Mutating a nanobody against a Weissella phage protein

The target is a phage protein from Weissella, possibly a single domain of it: MKAIKKPIPVDVWQAVAEKQFNGKTFIVIDGADPDEVKKLVAEGYKSIGNQKDLHFEVETLEGTMRGEIDDYLVRGVQGELYVIKKYIFEQTYDVIG

The starting nanobody, numbered sequentially along the chain: QVQLVESGGGLVQAGGSLRLSCAASGRTRSIFTMGWFRQAPGKEREFVAVVLWIDGDTDYAHSVKGRFTISRDNAKNTVYLQMNSLKPEDTAVYYCAVELVSSKTGDFDYWGQGTQVTVSS

Here is the predicted structure of the unmutated complex.
């Protein structure tokens, strides 16, 4: 059996930059305002930082997903957060807005 | 393309207080920090205070710690500078500035027009 997923738009954010503030280092998700970031944190997003292992993570019911700079954070149709590698996103998604 | 509009400057006696405001508009989703700088006549522009937009963490110039408080209102895209115990040395044009997510750390890409603060002895 083969199937094609229904094309339902989802919210996405790209981790675009490493920033520093008060000795803290951040991966920054582009396009999210502070209220949206607070909501993402409540949903399981977190930035993990040190000079040798800067990344972000998303806590899911199935466990922790890891993302790197340039990867995408996605809020799925059920509100679940997950990570898509940059190269997979570029092969499988169209940006519509 | 972020536009910044400062307000709240004026003349005040030493020991007094002022509250500056800066409203951001345009592409405000890309803000990493907003802050205040000042420039007195004949001097270089100097850092005053900055707030991290996502969690409200702050940093201050040593010369204003304990006297000035920066805060933000995310819903209004507005940053405030509460200036207490003002001294004649605080006399300057105060500029609001924005560091974007895409900027290098410490680089402020957008600036307001400035608001004059004058502290008389």
């Amino acid at each position: 059996m083969k199937a094609i997923k229904k094309p339902i738009p989802v919210d996405v954010w790209q981790a675009v930059a490493e920033k520093q503030f008060n000795g803290k280092t951040f991966i920054v998700i582009d396009g999210a305002d502070p209220d949206e970031v607070k909501k993402l944190v409540a949903e399981g997003y977190k930035s993990i930082g040190n000079q040798k292992d800067l990344h972000f993570e998303v806590e899911t019911l199935e466990g922790t997903m890891r993302g790197e700079i340039d990867d995408y954070l996605v809020r799925g149709v059920q509100g679940e957060l997950y990570v898509i590698k940059k190269y997979i996103f570029e092969q499988t998604y169209d940006v519509i807005g | 393309q972020v536009q910044l509009v400062e307000s709240g400057g004026g003349l005040v006696q030493a020991g007094g207080s002022l509250r500056l405001s800066c409203a951001a508009s345009g592409r405000t989703r890309s803000i990493f920090t907003m802050g205040w700088f000042r420039q007195a006549p004949g001097k270089e522009r100097e850092f005053v205070a900055v707030v991290l937009w996502i969690d409200g963490d702050t940093d201050y110039a040593h010369s204003v710690k304990g006297r000035f408080t920066i805060s933000r209102d995310n819903a209004k895209n507005t940053v405030y500078l509460q200036m207490n115990s003002l001294k004649p040395e605080d006399t300057a044009v105060y500029y609001c500035a924005v560091e974007l997510v895409s900027s290098k750390t410490g680089d402020f890409d957008y600036w307001g027009q400035g608001t004059q603060v004058t502290v008389s002895s």

All structures and all changes in binding described here are computational predictions, and none has been checked by measurement.

1. The first candidate carries F32K in CDR1, where the phenylalanine of the starting design rests against target K19, F21, F26 and V28. The predicted effect is strongly negative, and the starting design remains the baseline. The variant cannot be placed reliably on the target, probably because a charged amine is a poor substitute for a ring on this largely hydrophobic patch.

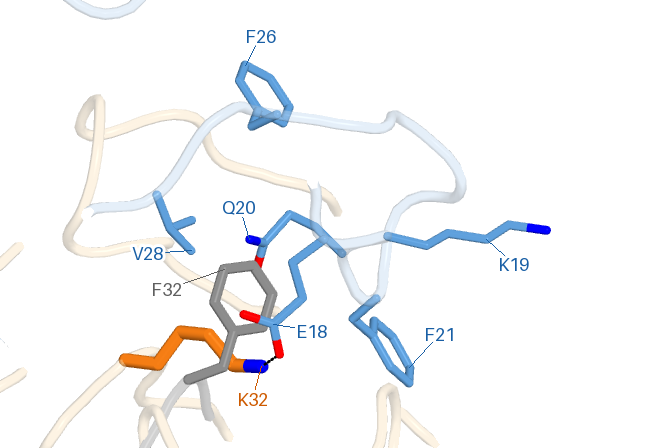
F32K is shown with the old side chain in gray, the new one in orange and target residues, including K19, F21, F26 and V28, in blue. Only one of the repeated predictions is pictured each time, with dashes for its possible hydrogen bonds; the text goes by what most predictions agree on, which may be fewer bonds.

2. F32P replaces the same ring, which lies against target K19, F21, F26 and V28, with proline. This candidate scores far below the baseline. No dependable binding mode emerges. Proline is nonpolar but short, and it constrains the backbone; together with F32K, the result suggests that this site needs hydrophobic bulk.

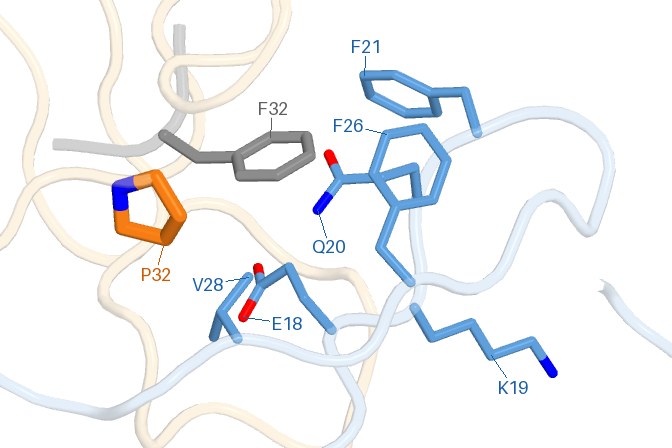
F32P is shown with target K19, F21, F26 and V28.

3. L100P alters a CDR3 residue whose backbone hydrogen-bonds to target K19. The predicted effect is neutral, and the baseline keeps leucine. Proline preserves the bond, which plausibly explains the tolerance, since the contact needs no particular side chain. Binder R29 gains a salt bridge to target D33, binder F32 reaches target Q20, and binder S103 adds a hydrogen bond to target K19, all without net benefit.

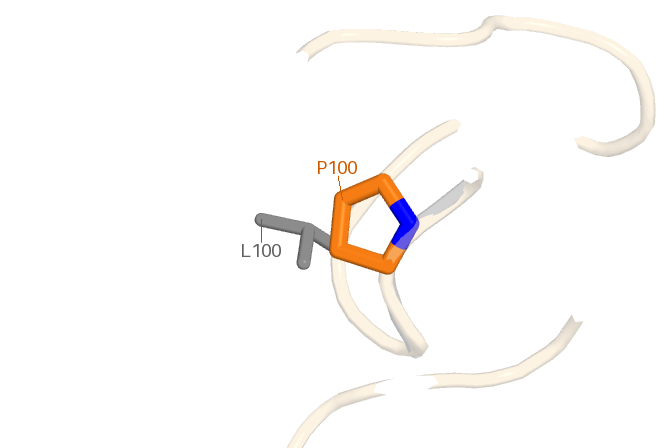
L100P is shown with no target residue near enough to draw.

4. D57Y changes a CDR2 aspartate that touches target F21, hydrogen-bonds to target N22 and forms a salt bridge with target K24. The mutation is predicted to weaken binding greatly and is dropped. The nanobody's placement becomes uncertain. A compact carboxylate probably suits the neighboring amide and amine far better than a bulky, uncharged ring does.

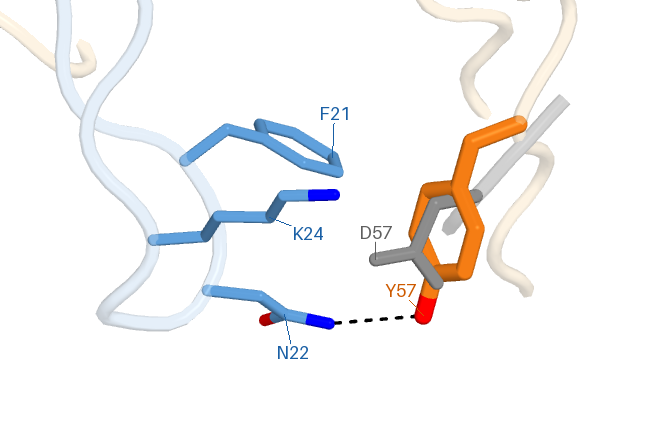
D57Y is shown beside target F21, N22 and K24.

5. E99G removes the CDR3 side chain that lies along target K19 and pairs with its charge. The candidate scores far below the baseline, so glutamate stays. There is no trustworthy model of the new contacts. Loss of the salt bridge is a likely cause, and glycine may also loosen the loop.

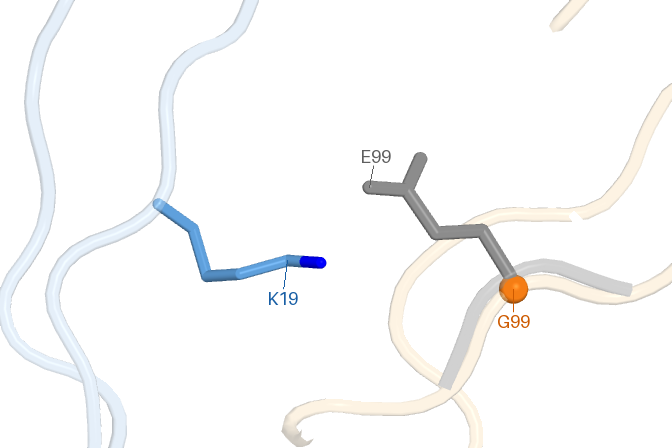
E99G is shown near target K19, with the variant laid onto the earlier design's pose.

6. R29K exchanges one positive residue for another in CDR1, where the arginine touches target G31 and hydrogen-bonds to its backbone. The predicted effect is positive, and this candidate becomes the baseline. The lysine still touches target G31, now bonds to it backbone to backbone, and forms a salt bridge with target E36. Binder I54 also gains contact with target P34. The shorter side chain may let the loop settle more closely while keeping a positive charge near this acidic stretch.

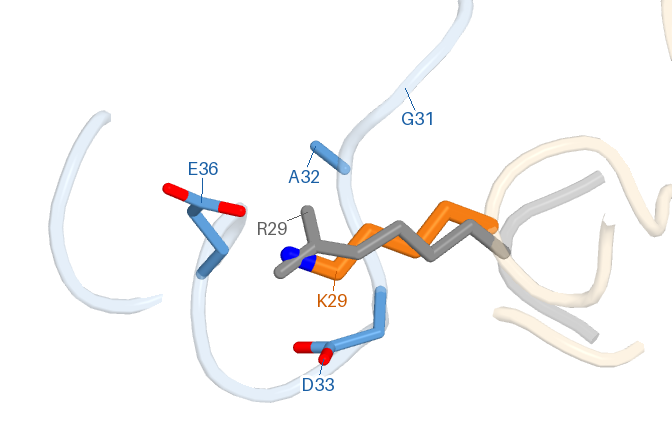
R29K is shown with target G31, A32, D33 and E36.

7. W53F shrinks the CDR2 aromatic group that sits against target P34. It is predicted to destabilize the complex relative to the R29K baseline and is not kept. Phenylalanine still meets that proline, but binder I54 no longer does, and binder K29 loses its salt bridge to target E36. The larger indole may help hold the neighboring contacts in position.

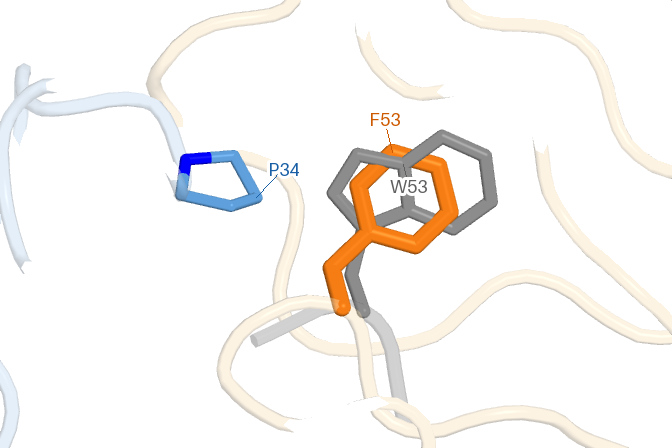
W53F is shown next to target P34.

8. D55V puts a branched nonpolar residue in place of a CDR2 aspartate that, in the current baseline, only grazes target K24. The candidate scores below the baseline. Valine finds no consistent partner, and both the binder K29 salt bridge to target E36 and the binder D57 hydrogen bond to target N22 disappear. Even with little direct contact, the aspartate may attract the target lysine or support the CDR2 turn.

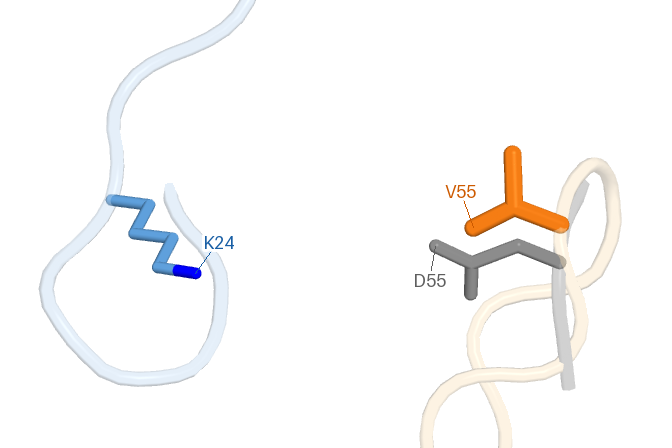
D55V is shown with target K24.

9. K29H replaces the lysine that contacts target G31, shares a backbone hydrogen bond with it and pairs with target E36. Binding is predicted to weaken, and lysine is retained. Histidine makes only glancing contact with target D30, G31 and A32. Being shorter and mostly neutral, it is probably less suited to this acidic surface.

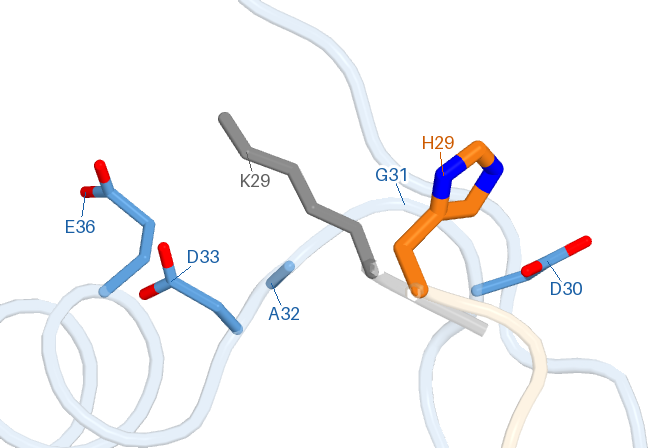
K29H is shown among target D30, G31, A32, D33 and E36.

10. S30V changes a CDR1 serine that hydrogen-bonds to target D30 in the baseline. The predicted effect is negative. Valine holds no lasting contact with the target. Also lost are the binder R27 salt bridge to target D30, the binder K29 backbone bond to target G31, and the binder I54 contact with target P34. The serine hydroxyl appears to help anchor the loop.

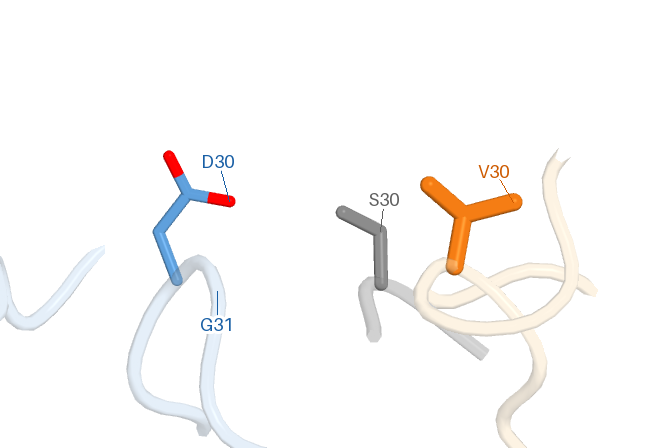
S30V is shown beside target D30 and G31.

11. V101E introduces an acid in CDR3, where valine nestles against target V16, V28 and D30. This mutation is predicted to destabilize the complex severely and is discarded. Glutamate keeps the contact with target V28 but brings its negative charge close to target D30, making repulsion a likely cause. CDR1 suffers too, as binder R27 loses its salt bridge to that aspartate and binder K29 comes away from target G31.

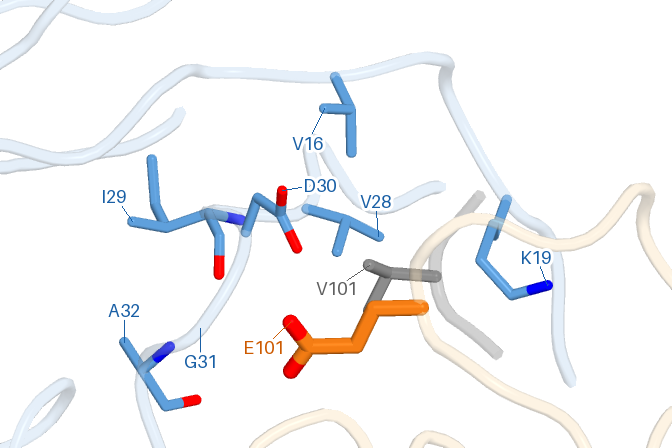
V101E is shown with surrounding target residues, including V16, V28 and D30.

12. L52V shortens the CDR2 side chain that lies against target F21 and F26. The candidate scores far below the baseline. Its position on the target is unresolved. Although valine is also hydrophobic, it branches closer to the backbone and probably cannot reach the target rings as leucine does.

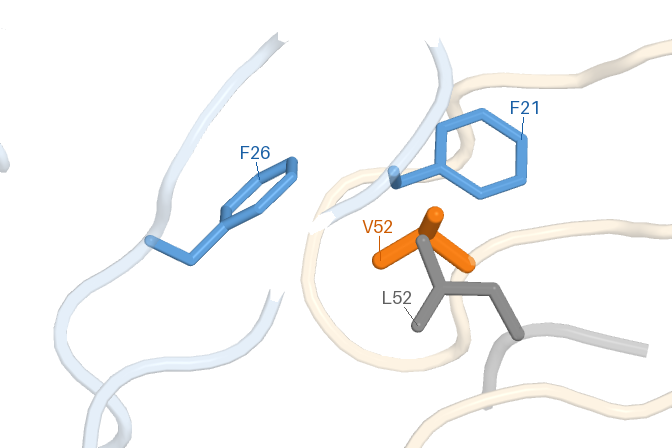
L52V is shown with target F21 and F26.

13. K29L makes binder position 29 nonpolar, replacing the lysine that engages target G31 and E36. It is predicted to weaken binding, so the baseline stands. Leucine leans against target D33 in place of those partners, and binder R27 loses its salt bridge to target D30. Nonpolar contact alone seems insufficient to seat CDR1 along this polar loop.

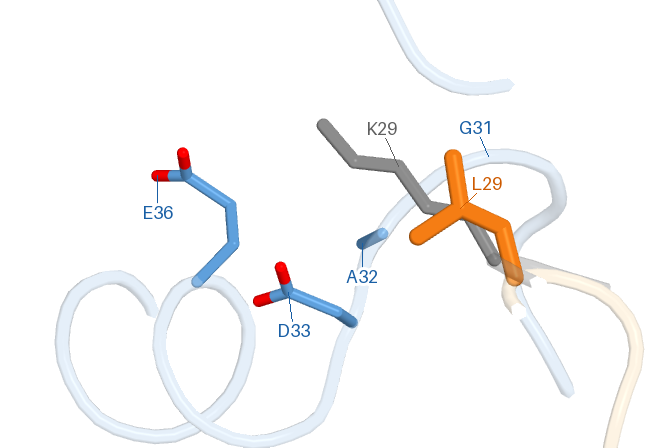
K29L is shown near target G31, A32, D33 and E36.

14. S30G removes the binder side chain that hydrogen-bonds to target D30. The predicted effect is negative and large. Glycine has no stable target contact, and the binder R27 salt bridge and K29 backbone bond are lost, as with S30V. Binder V101 also parts from target V16. Extra flexibility on top of the missing hydroxyl may explain why glycine costs more than valine.

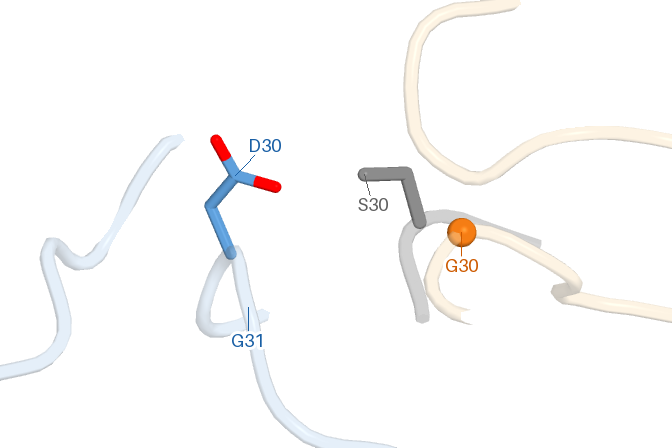
S30G is shown with target D30 and G31.

15. D55F places an aromatic ring where the binder's aspartate lightly brushes target K24. The candidate scores far below the baseline. No convincing bound arrangement is found. Like valine, phenylalanine removes the negative charge, and its greater bulk may additionally crowd this part of the interface.

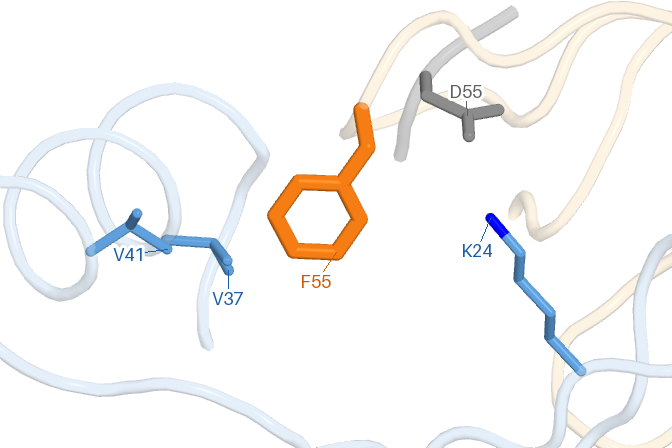
D55F is shown with target K24, V37 and V41.

16. S30F substitutes a large ring for the serine bonded to target D30. The mutation is predicted to weaken binding sharply, and serine stays. The modelled complex is too uncertain to assign contacts. Valine, glycine and phenylalanine all lack the hydroxyl, which points to a shared cause, and the ring may also be too big for the site.

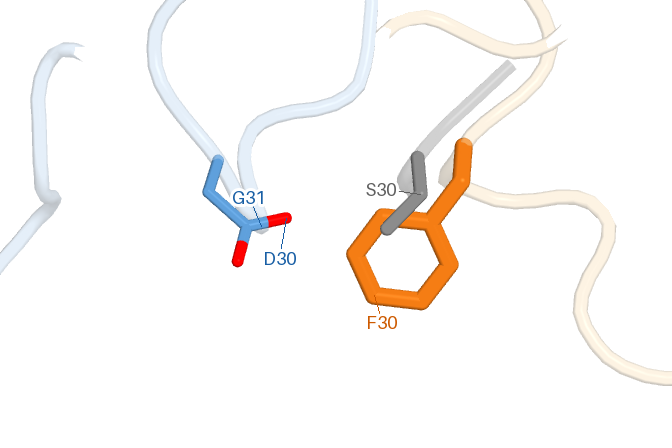
S30F is shown next to target D30 and G31.

17. R27K swaps lysine for the CDR1 arginine that forms a salt bridge with target D30. The candidate scores about level with the baseline and is not carried forward. Lysine makes no persistent contact with the target. This suggests that the salt bridge contributes little by itself, or that a nearby positive charge is enough.

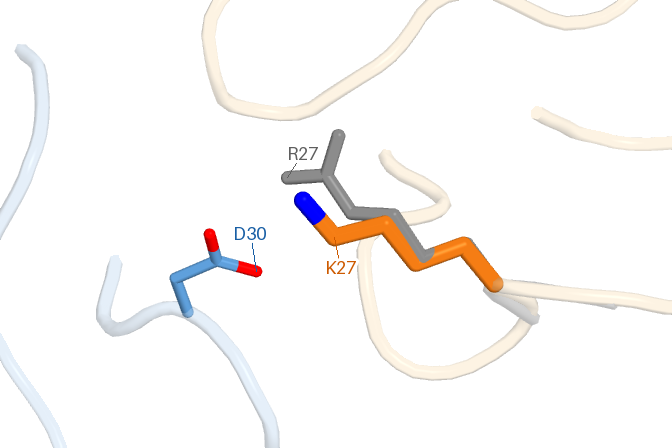
R27K is shown with target D30.

18. S103N changes a CDR3 serine whose backbone hydrogen-bonds to target K19. The mutation is predicted to strengthen binding, making R29K+S103N the baseline. Asparagine keeps the backbone bond. Binder E99 no longer lies closely along target K19, though their salt bridge remains, and binder T105 loses its hydrogen bond and packing with target Q20. These contact changes do not explain the gain.

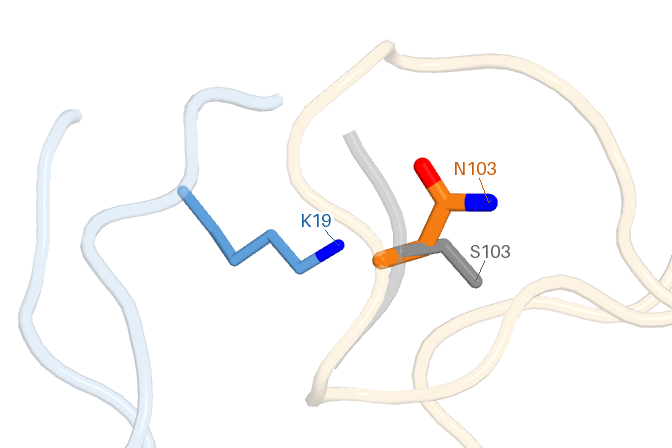
S103N is shown beside target K19.

19. K29Y replaces a lysine that, in this baseline, makes backbone hydrogen bonds with target G31 and A32 and rests against target G31 and D33. The predicted effect is strongly negative. Tyrosine keeps no regular contact with the target, and binder D55 loses the salt bridge to target K24 that it has in the baseline. As with histidine and leucine, the likely problem is the loss of a flexible, positive side chain, perhaps compounded here by bulk.

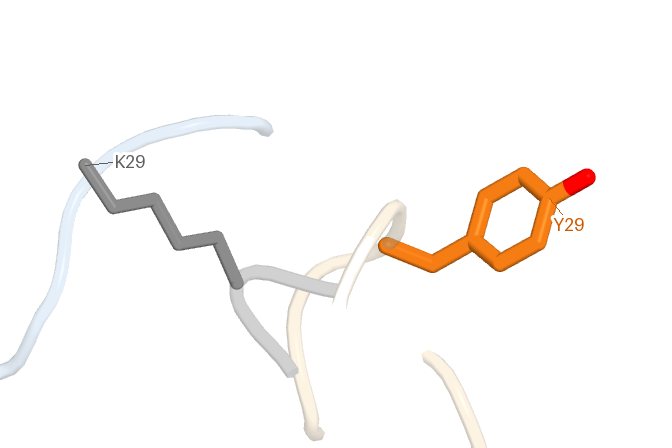
K29Y is shown with the old binder laid onto the new pose and no target residue near enough to draw.

The best design overall is R29K+S103N, which scores far above the starting nanobody and has an interface predicted with moderate confidence: QVQLVESGGGLVQAGGSLRLSCAASGRTKSIFTMGWFRQAPGKEREFVAVVLWIDGDTDYAHSVKGRFTISRDNAKNTVYLQMNSLKPEDTAVYYCAVELVSNKTGDFDYWGQGTQVTVSS

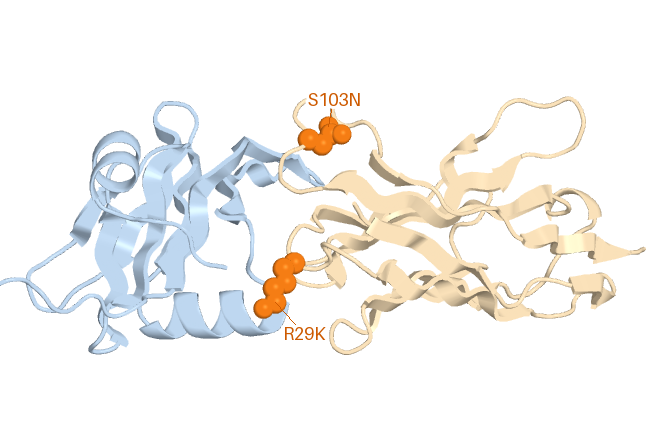
The whole final complex is shown with the target in pale blue, the binder in pale orange and the side chains changed by R29K+S103N as orange spheres.

The predictions favor a binder that covers the target's hydrophobic strand residues V16, F21, F26 and V28 with closely fitted nonpolar side chains: an aromatic ring at binder position 32, leucine at 52 and valine at 101. Against target P34, they prefer tryptophan to phenylalanine at binder position 53. Around this core they favor acids, with binder E99 facing target K19 and binder D55 and D57 facing target K24.

Along the target's acidic loop from D30 to D33, the preferred binder residues are lysine at 29 and a small hydrogen-bonding serine at 30. The lysine's advantage may lie in backbone fit and general charge, since its salt bridge to target E36 is absent from the final model. Asparagine is favored at binder position 103 for reasons that remain unclear, while L100P and R27K are tolerated. The predictions argue against putting charge into the hydrophobic core, especially an acid near target D30, and against shortening the core side chains, removing the surrounding acids, or placing aromatic rings at binder positions 29, 30, 55 or 57.